Client: The target is isopentenyl-diphosphate Delta-isomerase from Streptomyces.

Target sequence: MAEPVDQVDEHDRVIGVVDRAEAQRANLLHRIAVTVCRDPDDRVLVHRRPDDDSRHPGHYDSVAGGAANVGEGYGEAAARELREEFGIRLPAPPPLVFKRIIHGRYGRYWLGVHEARLDAATIAAITANPREIAWWGWMTVPELREAAARLPFVGGEDSALWTYLALTA

Starting nanobody sequence: EVQLVESGGGLVQPGRSLTLSCAASGFTFSDYLAGWYRQAPGKQRELVAAILDRRKNSADSVKGRFTISRDNAKNSIYLQMNSLRPEDTALYYCAAKDVLREDGPEYWGQGTQVTVSS

Backbone model:
């Protein structure tokens, strides 16, 4: 089953539709939307991918997200991914902090990094999808730095985290 | 060889201003997340200010007083420090990280001392 995504150029303009696996093989750009989630105490939502995940199995990740669907903007994709992975329902798409082309393990992509500040009610209602999330929890930034030094984190998302932190500190 | 060289530190009186400079060789600052960090005695190193592309930020503790800037022609970044306080006394480091790659390199300077004292 193909996974169609918008193919974009180096200025993030839509130029076609491509199967995501083909985009990865041919190093064609597509859009990925991720979100750094913060609780009221400014902790970061961290999760671990299942050991049988096709991408970065068993790795920790400080952002939640995935590829944008055809015709989907970054904010729409970010909000959808939060619903699908964690049951998080936001009143509006999370704001974009920055976007950049990333040269990742699975090819190049446009990455839009968003921030969602969750209230206590939303956090209490989190229902993680066990097919996508093997573990999740909250870490302070110092705990996250320590964890990133000794645990396998997704590299591209790790770079996004540190850029996000530098730009929002 | 990659090098980051800080300059402009020194002893200054409270309320005065100082400009730190950092020149890079062996790589191009404009392609990197660049920043200033500081470490006071007995404390952990902390971010002071950062710049990526046209976006810049200063940490809450120095917001309104310290401003980062970049001069691409000189391959340099700067930290303008105004209204200096004794609490700003620290060793100040220039740093850069390649954030276009998942495992991009990170570089640090040797640091320049800023001492704010009567």

Consultant: Every structure and binding effect here is computed, not measured.

Client: Numbering sequentially along each chain, the first binder change is N57Y. True or false: it would impair recognition of the target.

Consultant: True, recognition is predicted to suffer. Binder Asn57, in CDR2, hydrogen-bonds to the backbone of target Ala166 and Ala169 and rests against Leu167. With tyrosine, no reliable binding pose emerges. A long aromatic side chain probably cannot reproduce the short amide's bonds. The starting design remains the incumbent, the best so far.

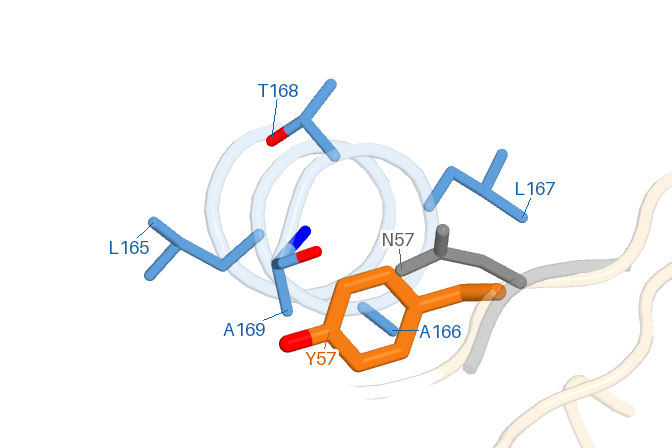
N57Y is laid onto the earlier pose near target Ala166, Leu167 and Ala169, with the old side chain gray, the new one orange and target residues blue. Throughout, dashed lines are the polar contacts of just the one model drawn; the description keeps to bonds found in a majority of the models.

Client: Does R55V make the binder stick better?

Consultant: No, predicted binding is worse. Binder Arg55, in CDR2, lies against target Val97 and hydrogen-bonds to its backbone. The valine variant cannot be placed with confidence. Valine may be too short to reach that strand, and its side chain cannot form a hydrogen bond.

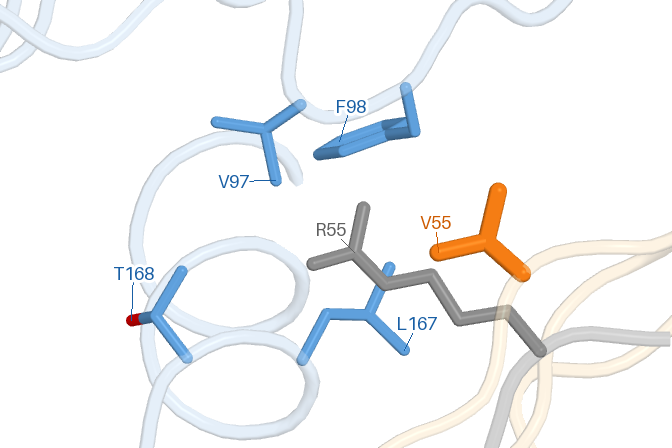
R55V is shown with target Val97, Phe98 and Leu167.

Client: Is the L33Y/R55Y variant worth pursuing for binding?

Consultant: No, it is expected to bind worse. In the incumbent, Leu33 of CDR1 touches target Thr163 and Ala166, while binder Arg55 holds target Val97. The double variant has no dependable pose, so this result alone cannot tell us which tyrosine is responsible.

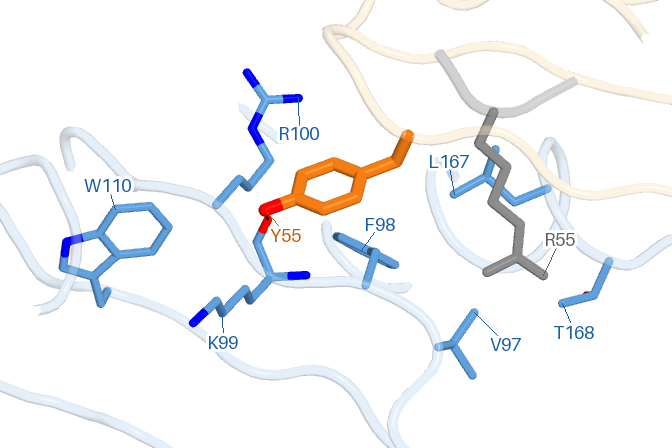
The R55Y change of this pair is shown with target Val97, Phe98, Lys99 and Leu167.

Client: Pick the word for the R55Y/K56T variant's binding: stronger or weaker?

Consultant: Stronger, by prediction, and it becomes the incumbent. Where binder Arg55 engages only target Val97, Tyr55 lies against Val97, Phe98 and Leu167, and the hydrogen bond moves to the backbone of target Lys99. The ring seems to suit this hydrophobic patch between strand and helix. Binder position 56 makes no lasting contact as lysine or threonine, though neither change is tested alone, so the credit belongs to the pair. In hindsight, L33Y looks the likelier problem in the previous variant.

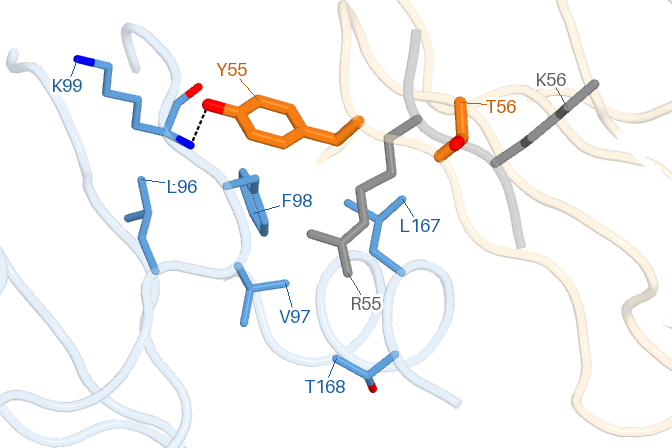
R55Y/K56T is shown with target Val97, Phe98, Lys99 and Leu167.

Client: True or false: D53E would impair recognition.

Consultant: True, and the predicted loss is large. Binder Asp53, in CDR2, forms a salt bridge with target Arg100. Glutamate keeps the charge and adds just one methylene, yet no convincing pose remains. That suggests the site depends on the acid's reach as well as its charge.

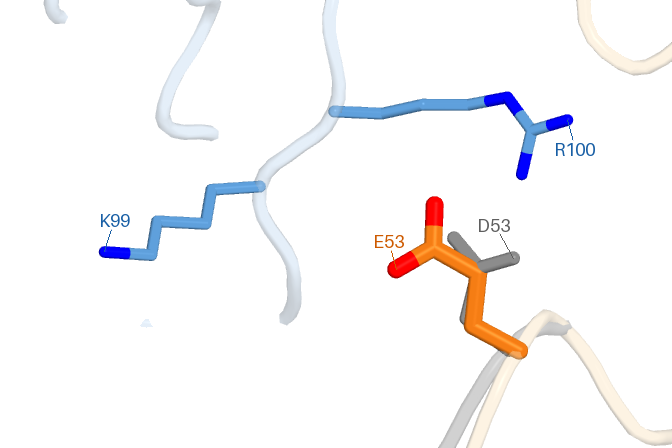
D53E is laid onto the earlier pose beside target Lys99 and Arg100.

Client: In your view, does Y55W/V99N improve the binder's grip?

Consultant: No, modelled binding is far worse, and the binder's placement becomes uncertain. The incumbent's Tyr55 fits against target Val97, Phe98 and Leu167, while its Val99, in CDR3, leans on target Arg100 and bonds through its backbone to Thr163. Tryptophan may be too bulky, or asparagine too polar for valine's packing role, but the two effects cannot be separated.

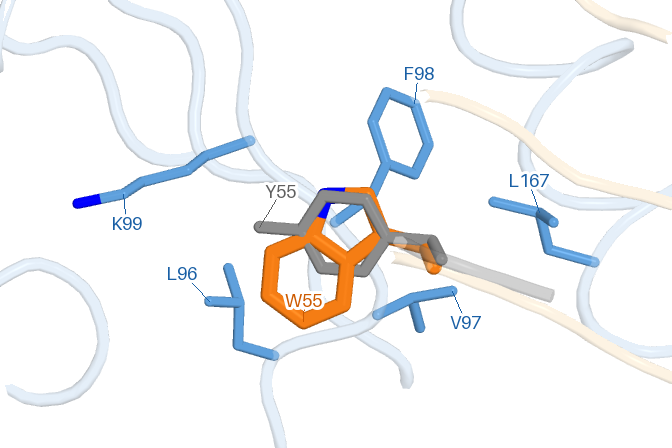
The Y55W change of this pair is shown with target Val97, Phe98, Lys99 and Leu167.

Client: Is L100G worth pursuing?

Consultant: Yes, it is predicted to bind far better, and it joins R55Y/K56T in the incumbent. Binder Leu100, in CDR3, rests on target Ile102. Gly100 instead makes a backbone-to-backbone hydrogen bond with target His103, although binder Val99 loses its contact with target Arg100. Glycine is flexible and has no side chain, which plausibly lets the loop settle against the target strand.

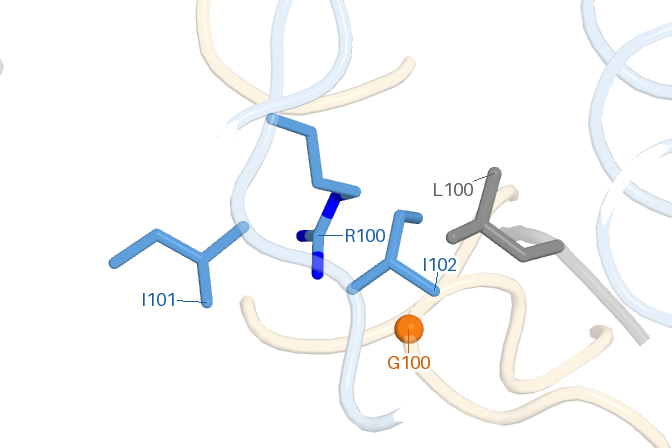
L100G is shown near target Arg100, Ile101 and Ile102, with the old binder laid onto the new pose.

Client: Stronger or weaker with F29I?

Consultant: Stronger in the predictions, so this change is carried forward too. Neither phenylalanine nor isoleucine at this CDR1 position keeps a contact with the target, but nearby binder Asp31 gains a hydrogen bond from its backbone to target Arg100. Residue 29 usually points into the nanobody's own fold, so the benefit may come from reshaping the loop.

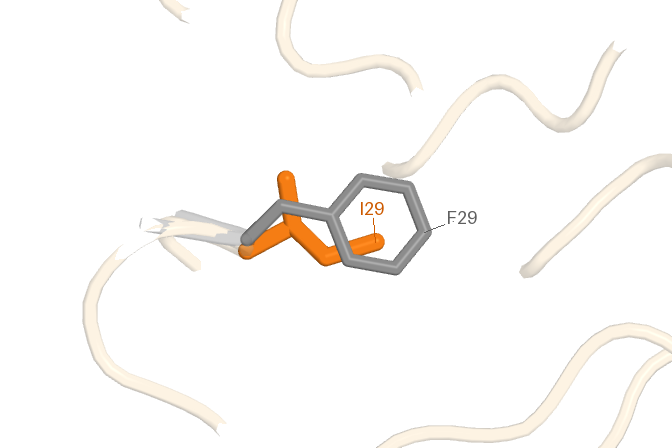
F29I is shown with no target residue close enough to draw.

Client: D103G would impair recognition of the target. True or not?

Consultant: True, computed recognition falls sharply. Binder Asp103, in CDR3, has no stable target contact, and Gly103 only grazes target Trp162. Elsewhere, binder Asp31, Leu33 and Leu52 lose their contacts with target Arg100, Thr163 and Phe98, respectively. Binder Tyr55 gains packing on target Lys99, and binder Glu102 on target Trp162, evidently without compensating. The aspartate may hold CDR3 in a shape that seats the whole interface.

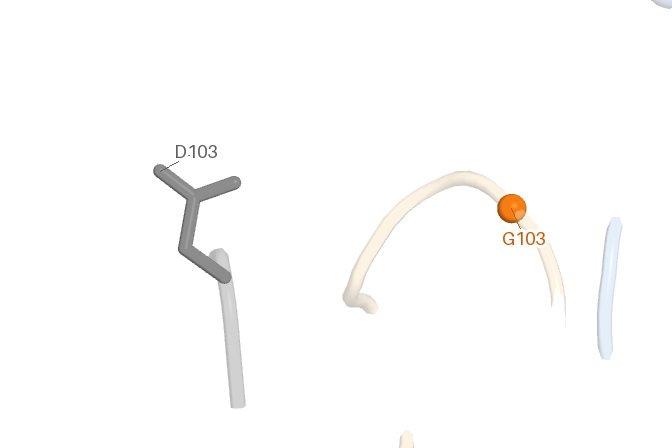
D103G is shown with the old binder laid onto the new pose and no target residue near enough to draw.

Client: Does N57R help the binder stick?

Consultant: No, it is expected to bind far worse. The incumbent's Asn57 hydrogen-bonds to the backbone of target Ala166 and touches Leu167 and Thr168. Arginine keeps that packing but bonds to the backbone of Leu167 instead. The particular bond to Ala166, made by a compact side chain, appears to matter at this helix end.

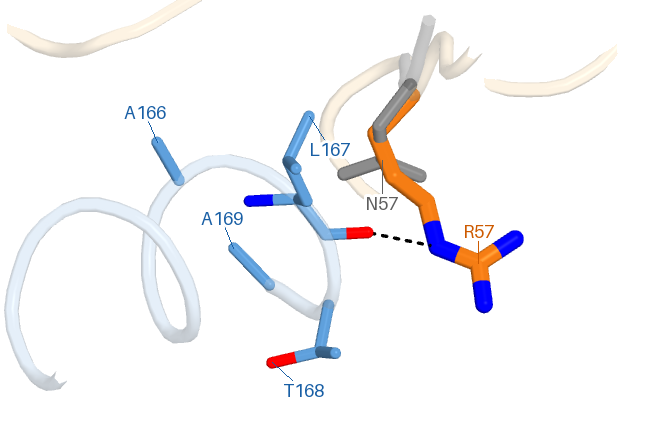
N57R is shown with target Ala166, Leu167 and Thr168.

Client: Is the L52K variant worth taking further?

Consultant: No, its predicted binding is much worse. Binder Leu52, in CDR2, sits against target Phe98 and Arg100, and the lysine variant finds no trustworthy pose. A likely reason is that it gives up branched hydrophobic packing and brings a positive charge close to the arginine.

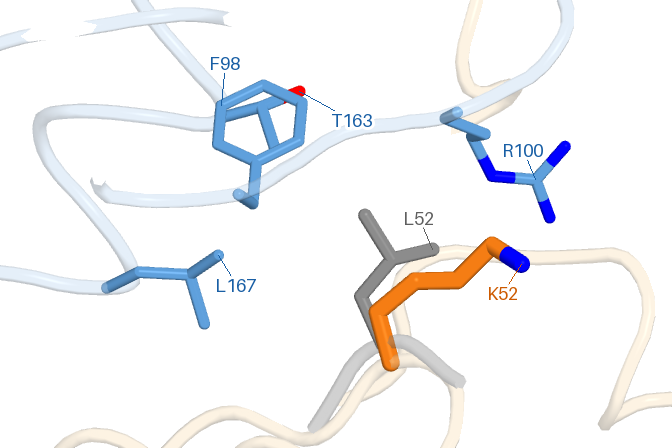
L52K is laid onto the earlier pose among target Phe98, Arg100, Thr163 and Leu167.

Client: Which word fits binding with L33F, stronger or weaker?

Consultant: Weaker, by a wide predicted margin. Binder Leu33 fits against target Thr163 and Ala166, whereas Phe33 meets Trp162 instead. CDR2 suffers too: binder Ala50 leaves target Ala166, binder Leu52 leaves target Phe98, and binder Tyr55 loses its bond to target Lys99. The ring probably takes up too much room against the helix, which would also fit the earlier result with L33Y/R55Y.

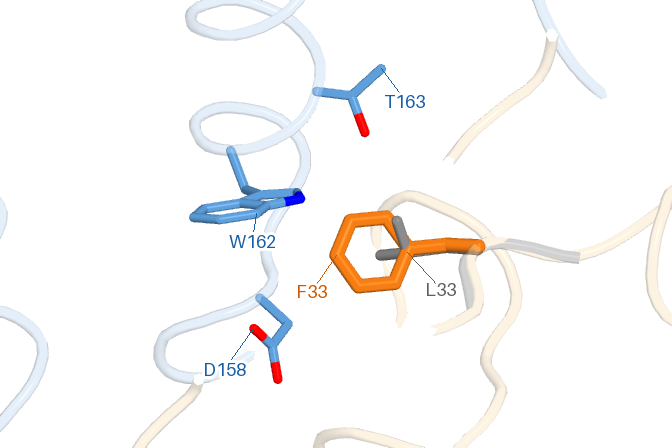
L33F is shown near target Trp162 and Thr163, with the old binder laid onto the new pose.

Client: True or false: A50K/R101L would impair recognition.

Consultant: True, severely so by prediction, with no settled pose. The incumbent's Ala50 nestles against target Ala166, while its Arg101, in CDR3, only brushes target His103. Forcing a long, charged lysine into a contact between two alanines seems the likelier cause, but neither change is tested separately.

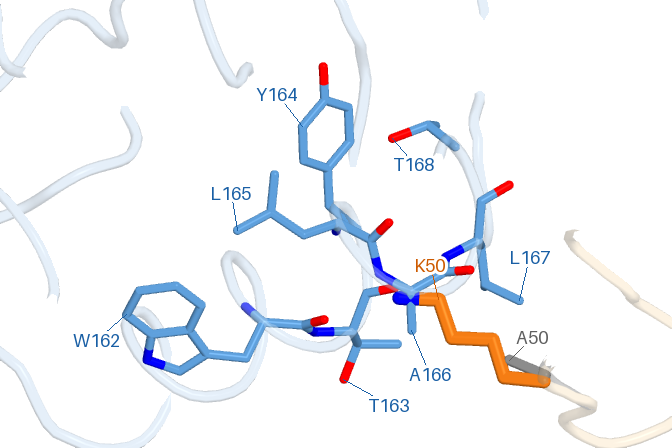
The A50K change of this pair is laid onto the earlier pose near target Thr163, Ala166 and Leu167.

Client: Does S30E make it hold the target any better?

Consultant: No, predicted binding stays roughly where it was. Binder position 30, in CDR1, makes no persistent target contact as serine or glutamate, so the added charge apparently has no partner. The incumbent keeps its serine.

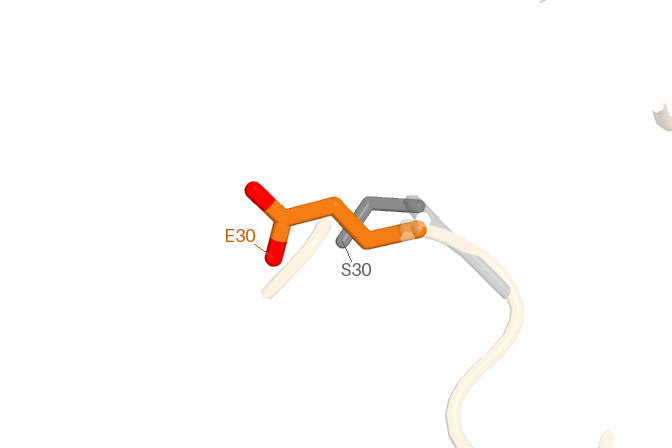
S30E is shown with no target residue within drawing range.

Client: Is E102R worth pursuing for binding?

Consultant: No, it is modelled as binding far worse. Binder Glu102, in CDR3, forms a salt bridge with target Arg105 and lies against Gly155. Arg102 has neither contact, and instead makes a backbone hydrogen bond to target Arg145 and touches Trp162. Reversing the charge presumably turns attraction to Arg105 into repulsion and displaces the loop.

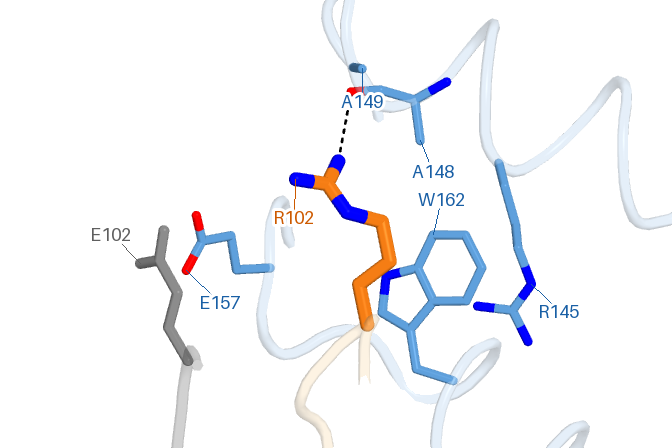
E102R is shown near target Arg145 and Trp162, with the old binder laid onto the new pose.

Client: Pick the word for N57F: stronger or weaker?

Consultant: Much weaker, as computed. Binder Phe57 keeps the asparagine's contacts with target Leu167 and Thr168 and adds Ala169, while binder Glu102 picks up target Gly104. However, the ring cannot hydrogen-bond to the backbone of target Ala166. Together with tyrosine and arginine, it suggests that a larger side chain is no substitute for that bond.

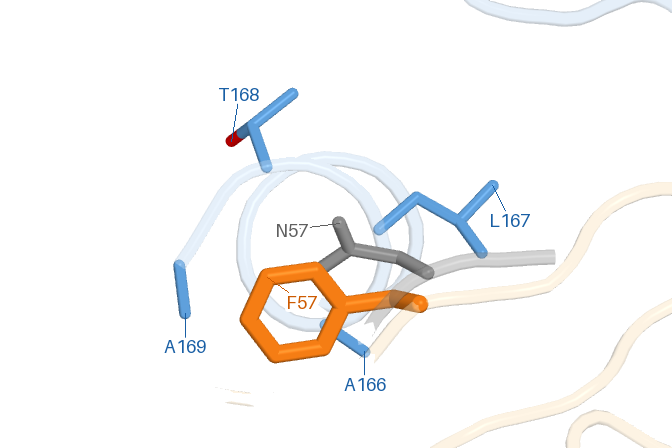
N57F is shown with target Ala166, Leu167, Thr168 and Ala169.

Client: Which design comes out best overall?

Consultant: The incumbent carrying F29I/R55Y/K56T/L100G. It is predicted to bind far better than the starting design, and its interface is modelled with confidence.

Its sequence: EVQLVESGGGLVQPGRSLTLSCAASGFTISDYLAGWYRQAPGKQRELVAAILDRYTNSADSVKGRFTISRDNAKNSIYLQMNSLRPEDTALYYCAAKDVGREDGPEYWGQGTQVTVSS

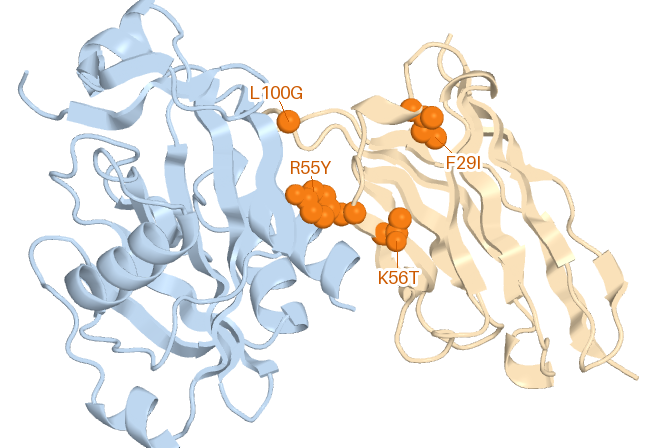
The whole final complex is shown with the target pale blue, the binder pale orange and the side chains that differ from the start as orange spheres.

Client: What does this target want from a binder?

Consultant: The predictions favor a close, mostly hydrophobic fit across the target's strand around Phe98 and its helix around Ala166. Binder Leu33, Ala50 and framework Leu47 gather on target Ala166, binder Leu52 covers target Phe98 and Arg100, and binder Val99 also touches that arginine in the final design. Binder Tyr55, favored together with Thr56, spans target Phe98 and Leu167 and bonds to the backbone of Lys99.

They also favor precisely placed polar groups. Two binder acids meet target arginines: the short Asp53 pairs with Arg100, and Glu102 with Arg105. Binder Asn57 bonds to the backbone of target Ala166, while the backbones of binder Gly100 and Asp31 bond to target His103 and Arg100, respectively. Binder Ile29 and Asp103 seem to help indirectly, perhaps by shaping their loops.

On the binder, the predictions argue against aromatic rings at 33, large replacements at 57, a longer acid at 53, valine at 55, positive charge at 52 or 102, and glycine at 103. Lysine at 50, tryptophan at 55 and asparagine at 99 are also suspect, though each appears only alongside another change.